Editing a nanobody against a Streptomyces DSBA oxidoreductase

The target is a DSBA oxidoreductase from Streptomyces: MGRADAPVVMIEYADFQCGYCGKFARDTEPELIKKYVEDGTLRIEWRNFPIFGEESEAAARAAWAAGRQGRFWEFHAAAYAQGAKEKGFGEDRLQALAREAGVADPGRFAEDLDSDAARQAVRKDQEEAYGLGATSTPSFLINGRPVAGAQPMETFTEAIEAAKQAAEGNGR

The starting nanobody, numbered sequentially along its chain, is: QVQLVESGGGLVQPRGSLRLSCAASGFTSYVGATSWYRQAPGKEREMVSTIRSVGGRTNYSDSVKGRFTISRDNAKNTVYLHMNSLKPEDTAVYYCNAFTKDEQPWGQGTQVTVSS

This is the structural model for those sequences.
Amino acid sequence: MGRADAPVVMIEYADFQCGYCGKFARDTEPELIKKYVEDGTLRIEWRNFPIFGEESEAAARAAWAAGRQGRFWEFHAAAYAQGAKEKGFGEDRLQALAREAGVADPGRFAEDLDSDAARQAVRKDQEEAYGLGATSTPSFLINGRPVAGAQPMETFTEAIEAAKQAAEGNGR
Amino acid sequence: QVQLVESGGGLVQPRGSLRLSCAASGFTSYVGATSWYRQAPGKEREMVSTIRSVGGRTNYSDSVKGRFTISRDNAKNTVYLHMNSLKPEDTAVYYCNAFTKDEQPWGQGTQVTVSS
């Protein structure tokens, strides 16, 4: 989400069953989008980091499958909506969320969800998070600076402003 | 709600061993990771070791690698910290922490004292 050439990139490592991830997605992330993504300062990248078992892994694969049809962020919003995780992420729920996200081809979504490609994509993201030493969700990198947890808005603002200043000082 | 109770602390001589236990009760299926932290007098609480519930991947701080081992007994909902080659620098209150879907409960802590 955001401009490809944004001077600041935040990578988010998250699990769809994590309550802290859901609170970040509903409360803090919209404010970061309004303040920094909309003015071209920030690009937000997602990485799947399922840590709560089979339904988390299935939700991660479903988000990847929705992304194959250009509907990742709509799936993300639906999955993190208030009360959504309490309904679980069984197969029927994931298909309902994909439909809510506007996924055009539900047959292809179901095939991608159950594919080895989806499993590899999720595993690659997990290994990236492990390589950073991440032990919880959400975890972030802001131009390589780690931020652990759903910190207050001020922590993200300070990290983004520092990264923006550093990028401008390097001839941007 | 998840509740955690630590046990197994005590007084031990240098190069000795202890096993700490962290017994979990309540909604234990909500636990994604269990960690041991420690806090020495006048110092900040620091991570010692973490074990994930699924897949069993473990992490250790550099100060304890090769000396401490974290493990899990799923049947007892208990995580252990096996501490070997103890040093006076390992003296601290050891806390268990669980990362769950909606909370991060802490135990009350168990004192480990390595005599000098």

All structures and binding effects described here are computational predictions, with no experimental measurements behind them.

The first mutant carries F99Y in the nanobody's CDR3. In the starting design, our initial template, F99 packs against target residues C18, Y20, I51, F52, S136 and T137. The mutant underperforms by a wide margin in silico. It cannot be placed on the target with confidence, so there are no new contacts to read. Tyrosine adds only a hydroxyl, which suggests that this partly hydrophobic site lacks the room or a polar partner for it.

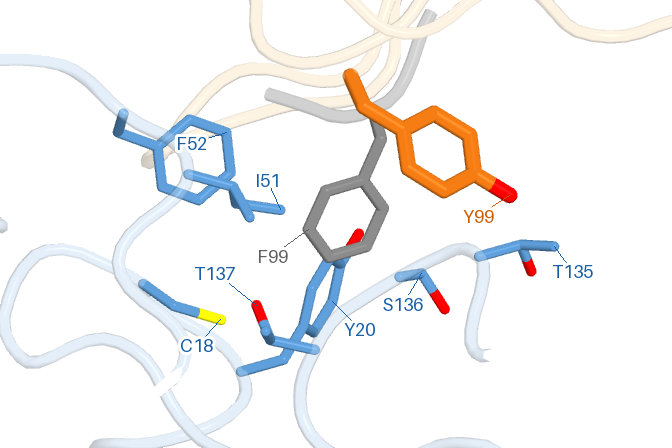
F99Y beside target C18, Y20, I51, F52 and T135 to T137, with the old side chain in gray, the new one in orange and target residues in blue. Dashes in these pictures mark polar contacts in a single prediction; the text goes by what most predictions agree on, which may be fewer bonds.

E103L changes a CDR3 glutamate whose backbone hydrogen-bonds to target Y20. In silico this mutant underperforms badly, and no reliable pose emerges. Leucine has the same backbone groups, so the old contact does not explain the result. Perhaps an exposed, charged side chain helps the loop hold its shape.

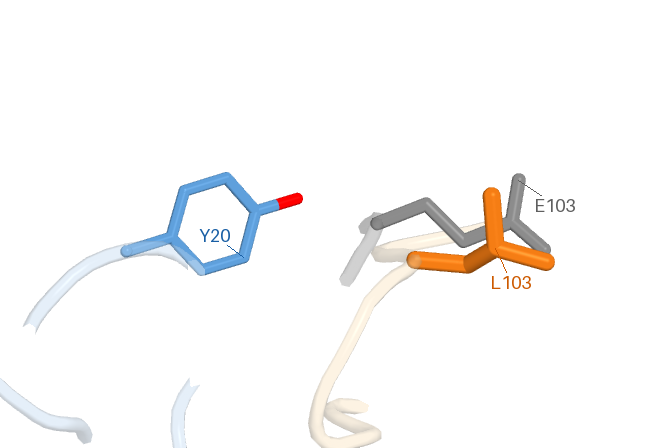
E103L with target Y20.

The next mutant pairs V54G in CDR2 with F99Y. V54 only grazes target G53, while F99 sits among target C18, Y20, I51, F52, S136 and T137. The pair heavily underperforms the template in silico and has no dependable binding mode. F99Y alone was enough for such a drop, so all we learn of glycine at 54 is that it offers no rescue.

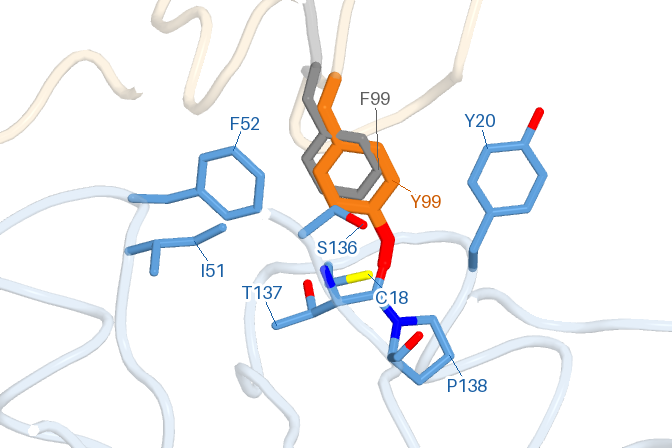
The F99Y edit amid target C18, Y20, I51, F52 and S136 to P138.

Y30E and D102R both alter charge. Y30, in CDR1, brushes target F52. D102, in CDR3, hydrogen-bonds to target Y20 through its backbone and forms a salt bridge with target K85, although the like-charged E86 is also close. This mutant underperforms in silico, and its placement is uncertain. An arginine facing K85 would turn attraction into repulsion, a plausible cause that cannot be separated from the effect of Y30E.

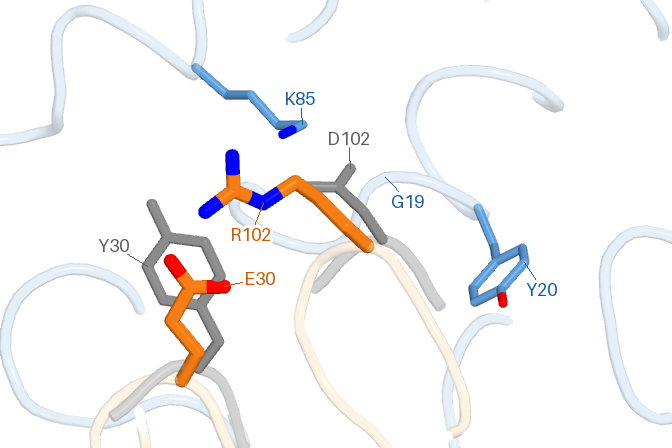
D102R and Y30E, with target G19, Y20 and K85.

Y30S comes with K101Q, exchanging the tyrosine at the edge of target F52 and a CDR3 lysine. K101 hydrogen-bonds to target Q17, packs on Q17 and F52, and makes a backbone-to-backbone hydrogen bond with G19. The mutant outperforms the template in silico and takes its place, carrying both edits forward. S30 still just reaches target F52, and Q101 keeps the packing and the backbone bond but loses the hydrogen bond to Q17. The contacts therefore do not explain the gain. Removing a positive charge near target K85 might help, but neither edit is tested alone.

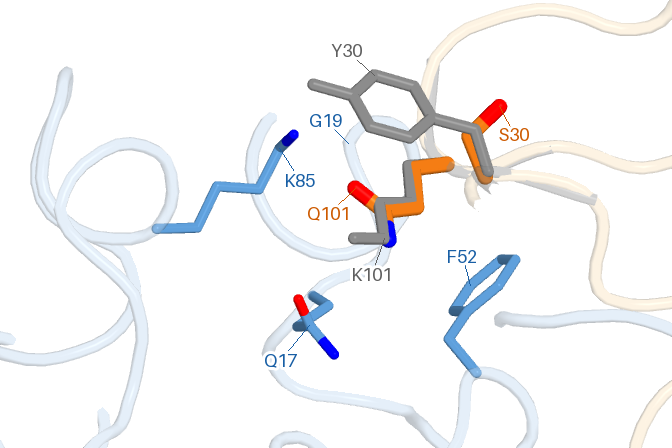
K101Q and Y30S, with target Q17, G19, F52 and K85.

V31I lengthens a CDR1 side chain that has only glancing contact with target F52. The mutant is level with the template in silico and is not kept. Isoleucine makes the same marginal contact, so its extra carbon probably finds nothing to fill.

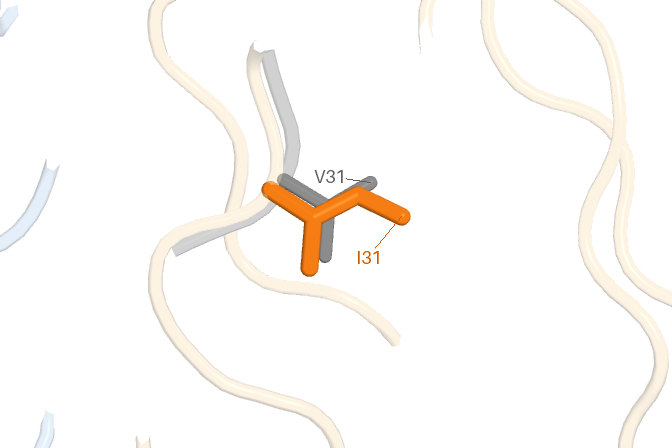
V31I, with no target residue close enough to be drawn.

F99L and D102W together replace the ring packed between target C18, Y20, I51 and their neighbours, and the aspartate paired with target K85. The result underperforms severely in silico, with no trustworthy model of the complex. Leucine lacks the flat face of phenylalanine, and tryptophan is bulky and cannot form a salt bridge. Either change could be responsible.

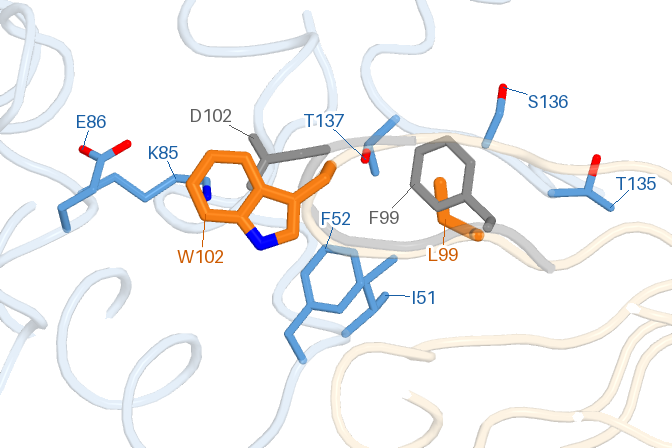
F99L and D102W, with target I51, F52, K85, E86 and T135 to T137.

R52F edits CDR2, where the arginine lies against target Y130 and hydrogen-bonds to the backbone of target A134. This mutant outperforms by a large margin in silico and becomes the template. The nanobody's new F52 gives up that hydrogen bond but packs on target F49, I51, Y130 and T135, and nanobody N59 gains a hydrogen bond to the backbone of target G133. The patch is largely aromatic and aliphatic, so a phenyl ring likely covers it well without the cost of burying a charge.

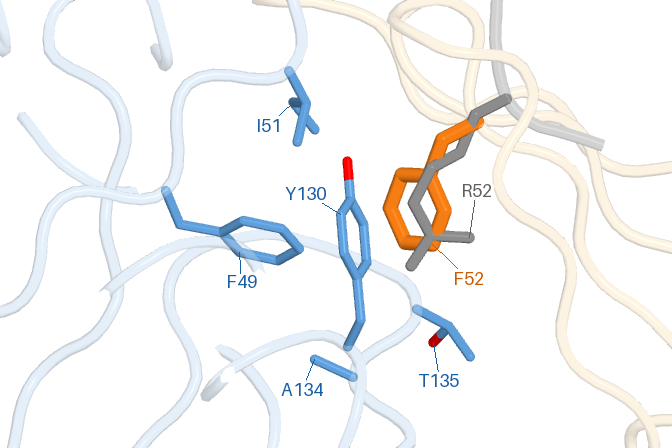
R52F among target F49, I51, Y130, A134 and T135.

R57L changes another CDR2 arginine, which in the current template forms a salt bridge with target E127 and packs on target Y130. In silico, the mutant underperforms. Leucine still touches Y130, but the salt bridge is gone, as is the bond from nanobody N59 to target G133. A short aliphatic side chain seems to offer too little in place of arginine's charge and long, flat-ended shape.

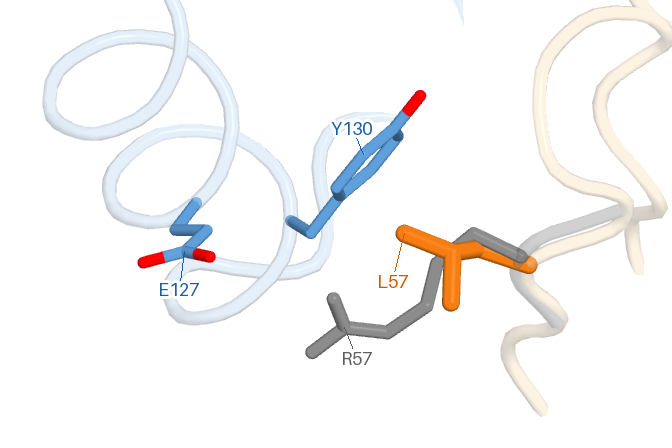
R57L with target E127 and Y130.

A33V and R57Y combine an edit at a CDR1 alanine, which scarcely reaches target T135, with one at the arginine that spans target E127 and Y130. The mutant roughly matches the template in silico, and neither edit is retained. V33 now packs on T135 and Y57 on Y130, while the salt bridge and the N59 hydrogen bond are lost. The new packing may offset those losses.

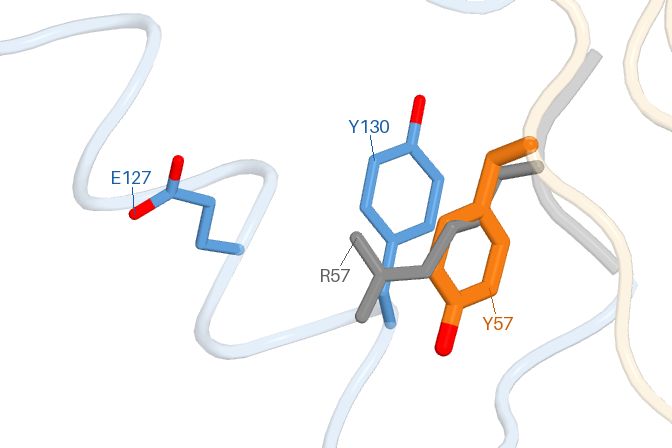
The R57Y edit next to target E127 and Y130.

R57Y is then paired with V31I, again replacing the partner of target E127 and Y130, along with the valine that skims target F52. There is no appreciable change in silico, and the template stands. I31 remains peripheral. Y57 packs on Y130 and here also hydrogen-bonds to its backbone, though that bond brings no evident advantage.

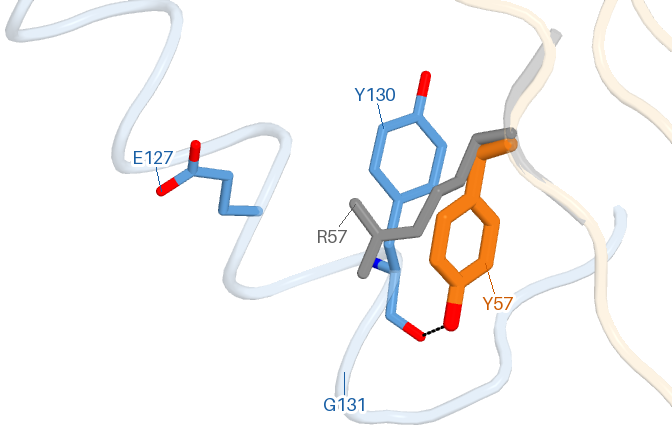
The R57Y edit with target E127, Y130 and G131.

R57Y on its own isolates the exchange of the arginine that contacts target E127 and Y130. It performs on a par with the template in silico and is set aside. The tyrosine packs on Y130 with no salt bridge, so that charge pair appears dispensable. Since leucine did worse, a broad, flat group with a polar end may be what suits this position beside the target's tyrosine.

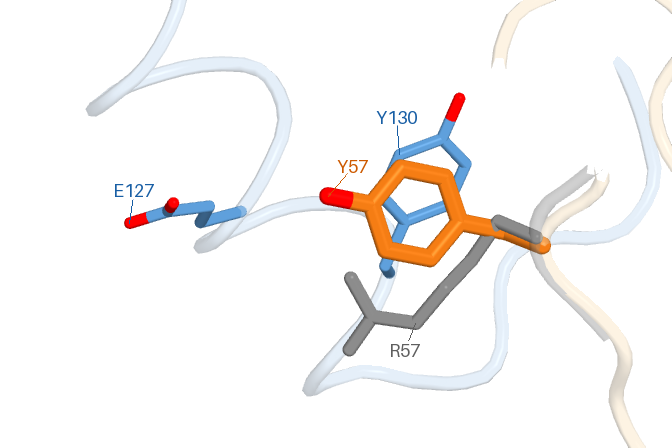
R57Y with target E127 and Y130.

A33V alone enlarges the alanine at the fringe of target T135. In silico the mutant neither outperforms nor underperforms, so alanine stays. Valine packs on T135, and nanobody N59 loses its bond to target G133. Either the two effects cancel or neither matters much, which cautions against blaming that bond for the drop with R57L.

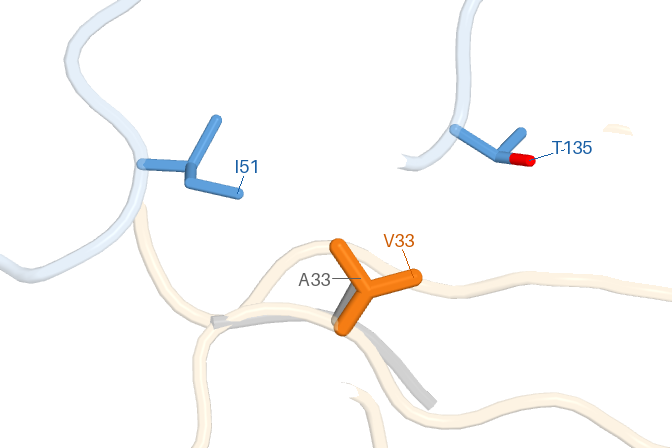
A33V near target I51 and T135.

S53I puts a branched hydrophobic residue in CDR2, where serine lightly touches target I51. The outcome in silico is essentially unchanged, and the edit is dropped. Isoleucine makes no persistent contact with the target, and a nonpolar group presumably adds little unless it is actually buried.

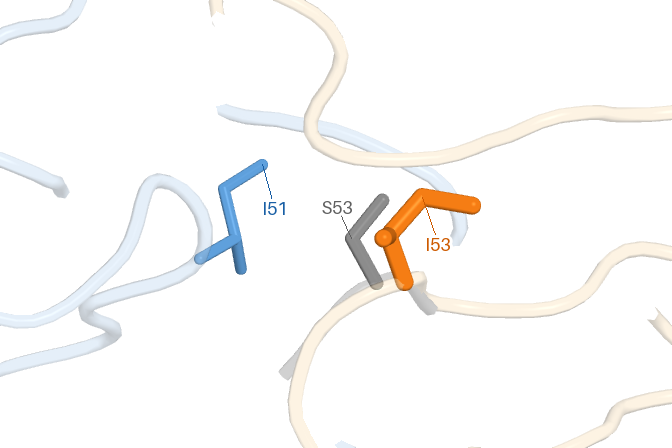
S53I with target I51.

R57F and D102G remove the nanobody side chains that form salt bridges with target E127 and K85, respectively. This mutant underperforms sharply in silico. F57 packs on target Y130 and G102 keeps the backbone bond to target Y20, but both salt bridges disappear. The backbone of nanobody V54 gains a hydrogen bond to Y130, and the N59 bond is lost. Because tyrosine was tolerated at 57, suspicion falls on D102G, which removes a charge and may loosen CDR3, although neither edit is isolated.

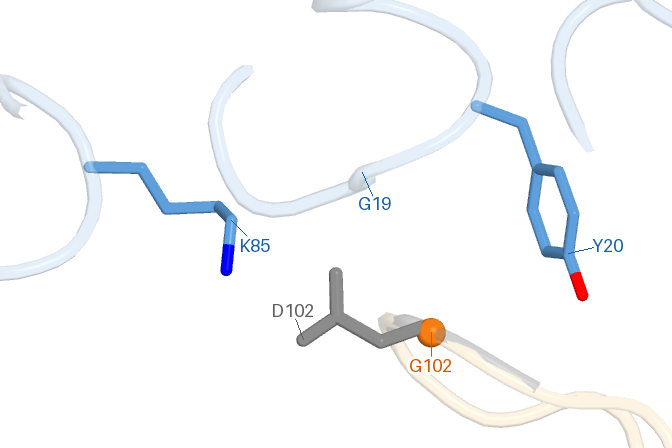
The D102G edit with target G19, Y20 and K85.

F52N and R57K replace the nanobody ring that rests on target F49, I51, Y130 and T135, and the arginine paired with target E127. Together they underperform the template in silico. N52 packs on Y130 and hydrogen-bonds to the backbone of T135 but no longer reaches F49 or I51. K57 touches Y130 and, despite its charge, forms no salt bridge. Again the V54 backbone bond appears and the N59 bond goes. Uncovering the hydrophobic patch is a likely cost, and the lysine may contribute too.

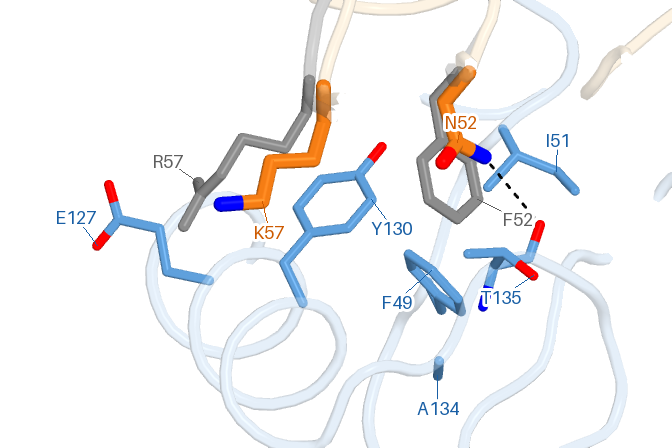
F52N and R57K, with target F49, I51, E127, Y130, A134 and T135.

S30L and F99W enlarge both the serine that brushes target F52 and the ring seated against target C18, Y20, I51, F52, S136 and T137. In silico the mutant underperforms by a long way. L30 now packs on target F52. W99 keeps Y20, S136 and T137 and hydrogen-bonds to the T137 backbone, but loses C18, I51 and F52. Nanobody Q101 trades its packing on target Q17 for a hydrogen bond to that residue's backbone, and the N59 bond is lost. The indole seems unable to sit where the phenyl ring did, and new hydrogen bonds do not compensate.

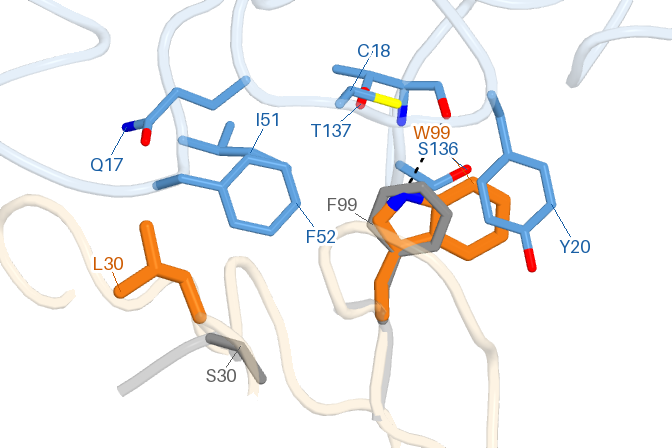
F99W and S30L, with target Q17, C18, Y20, I51, F52, S136 and T137.

F99W alone changes only that ring, with its contacts from target C18 and Y20 across to T137. It underperforms in silico, though less than it did with S30L. This time W99 packs on target I51, A134, T135 and S136, away from C18, Y20, F52 and T137. Nanobody T50 and F52 both lose their packing on T135, and the N59 bond goes as well. The larger ring apparently shifts and disturbs CDR2, consistent with a site that fits phenylalanine closely.

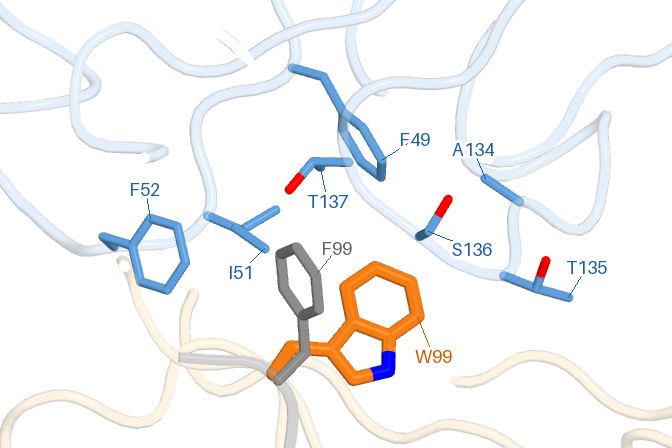
F99W with target F49, I51, F52 and A134 to T137.

The best design overall carries Y30S, R52F and K101Q. It far outperforms the starting nanobody in silico, and its interface is predicted with confidence. Its sequence is: QVQLVESGGGLVQPRGSLRLSCAASGFTSSVGATSWYRQAPGKEREMVSTIFSVGGRTNYSDSVKGRFTISRDNAKNTVYLHMNSLKPEDTAVYYCNAFTQDEQPWGQGTQVTVSS

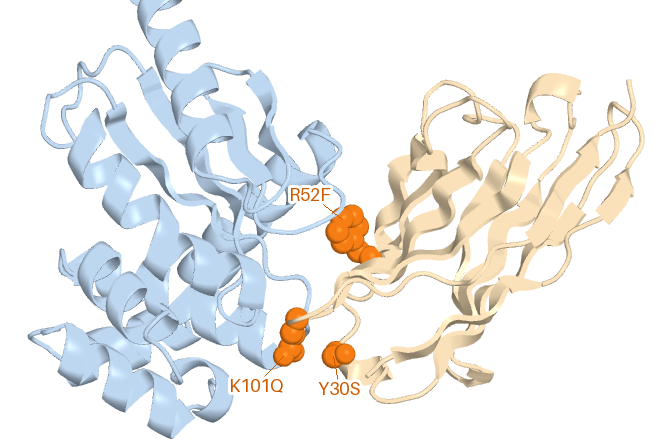
The whole final complex, with the target in pale blue, the nanobody in pale orange and side chains that differ from the start as orange spheres.

For this target, the predictions favor a binder built around two phenylalanines. The one at nanobody position 99 packs among target C18, Y20, I51, F52, S136 and T137, and the one at 52 covers target F49, I51, Y130 and T135, with nanobody T50 and V54 packing alongside. In CDR3 they favor Q101 against target Q17, G19 and F52, a choice tested only together with S30, and keeping D102 opposite target K85 and E103 and Q104 beside target Y20. Position 57 does equally well with arginine or tyrosine on target Y130, and a little extra hydrophobic bulk at 31, 33 or 53 brings no predicted gain.

The models argue against tyrosine or tryptophan at 99, leucine at 57 or 103, and a return to arginine at 52. Replacing D102, or putting leucine at 99 or asparagine at 52, also looks unfavorable, though these were seen only alongside other edits. Throughout, well-fitted nonpolar packing appears to matter more for predicted binding than added hydrogen bonds.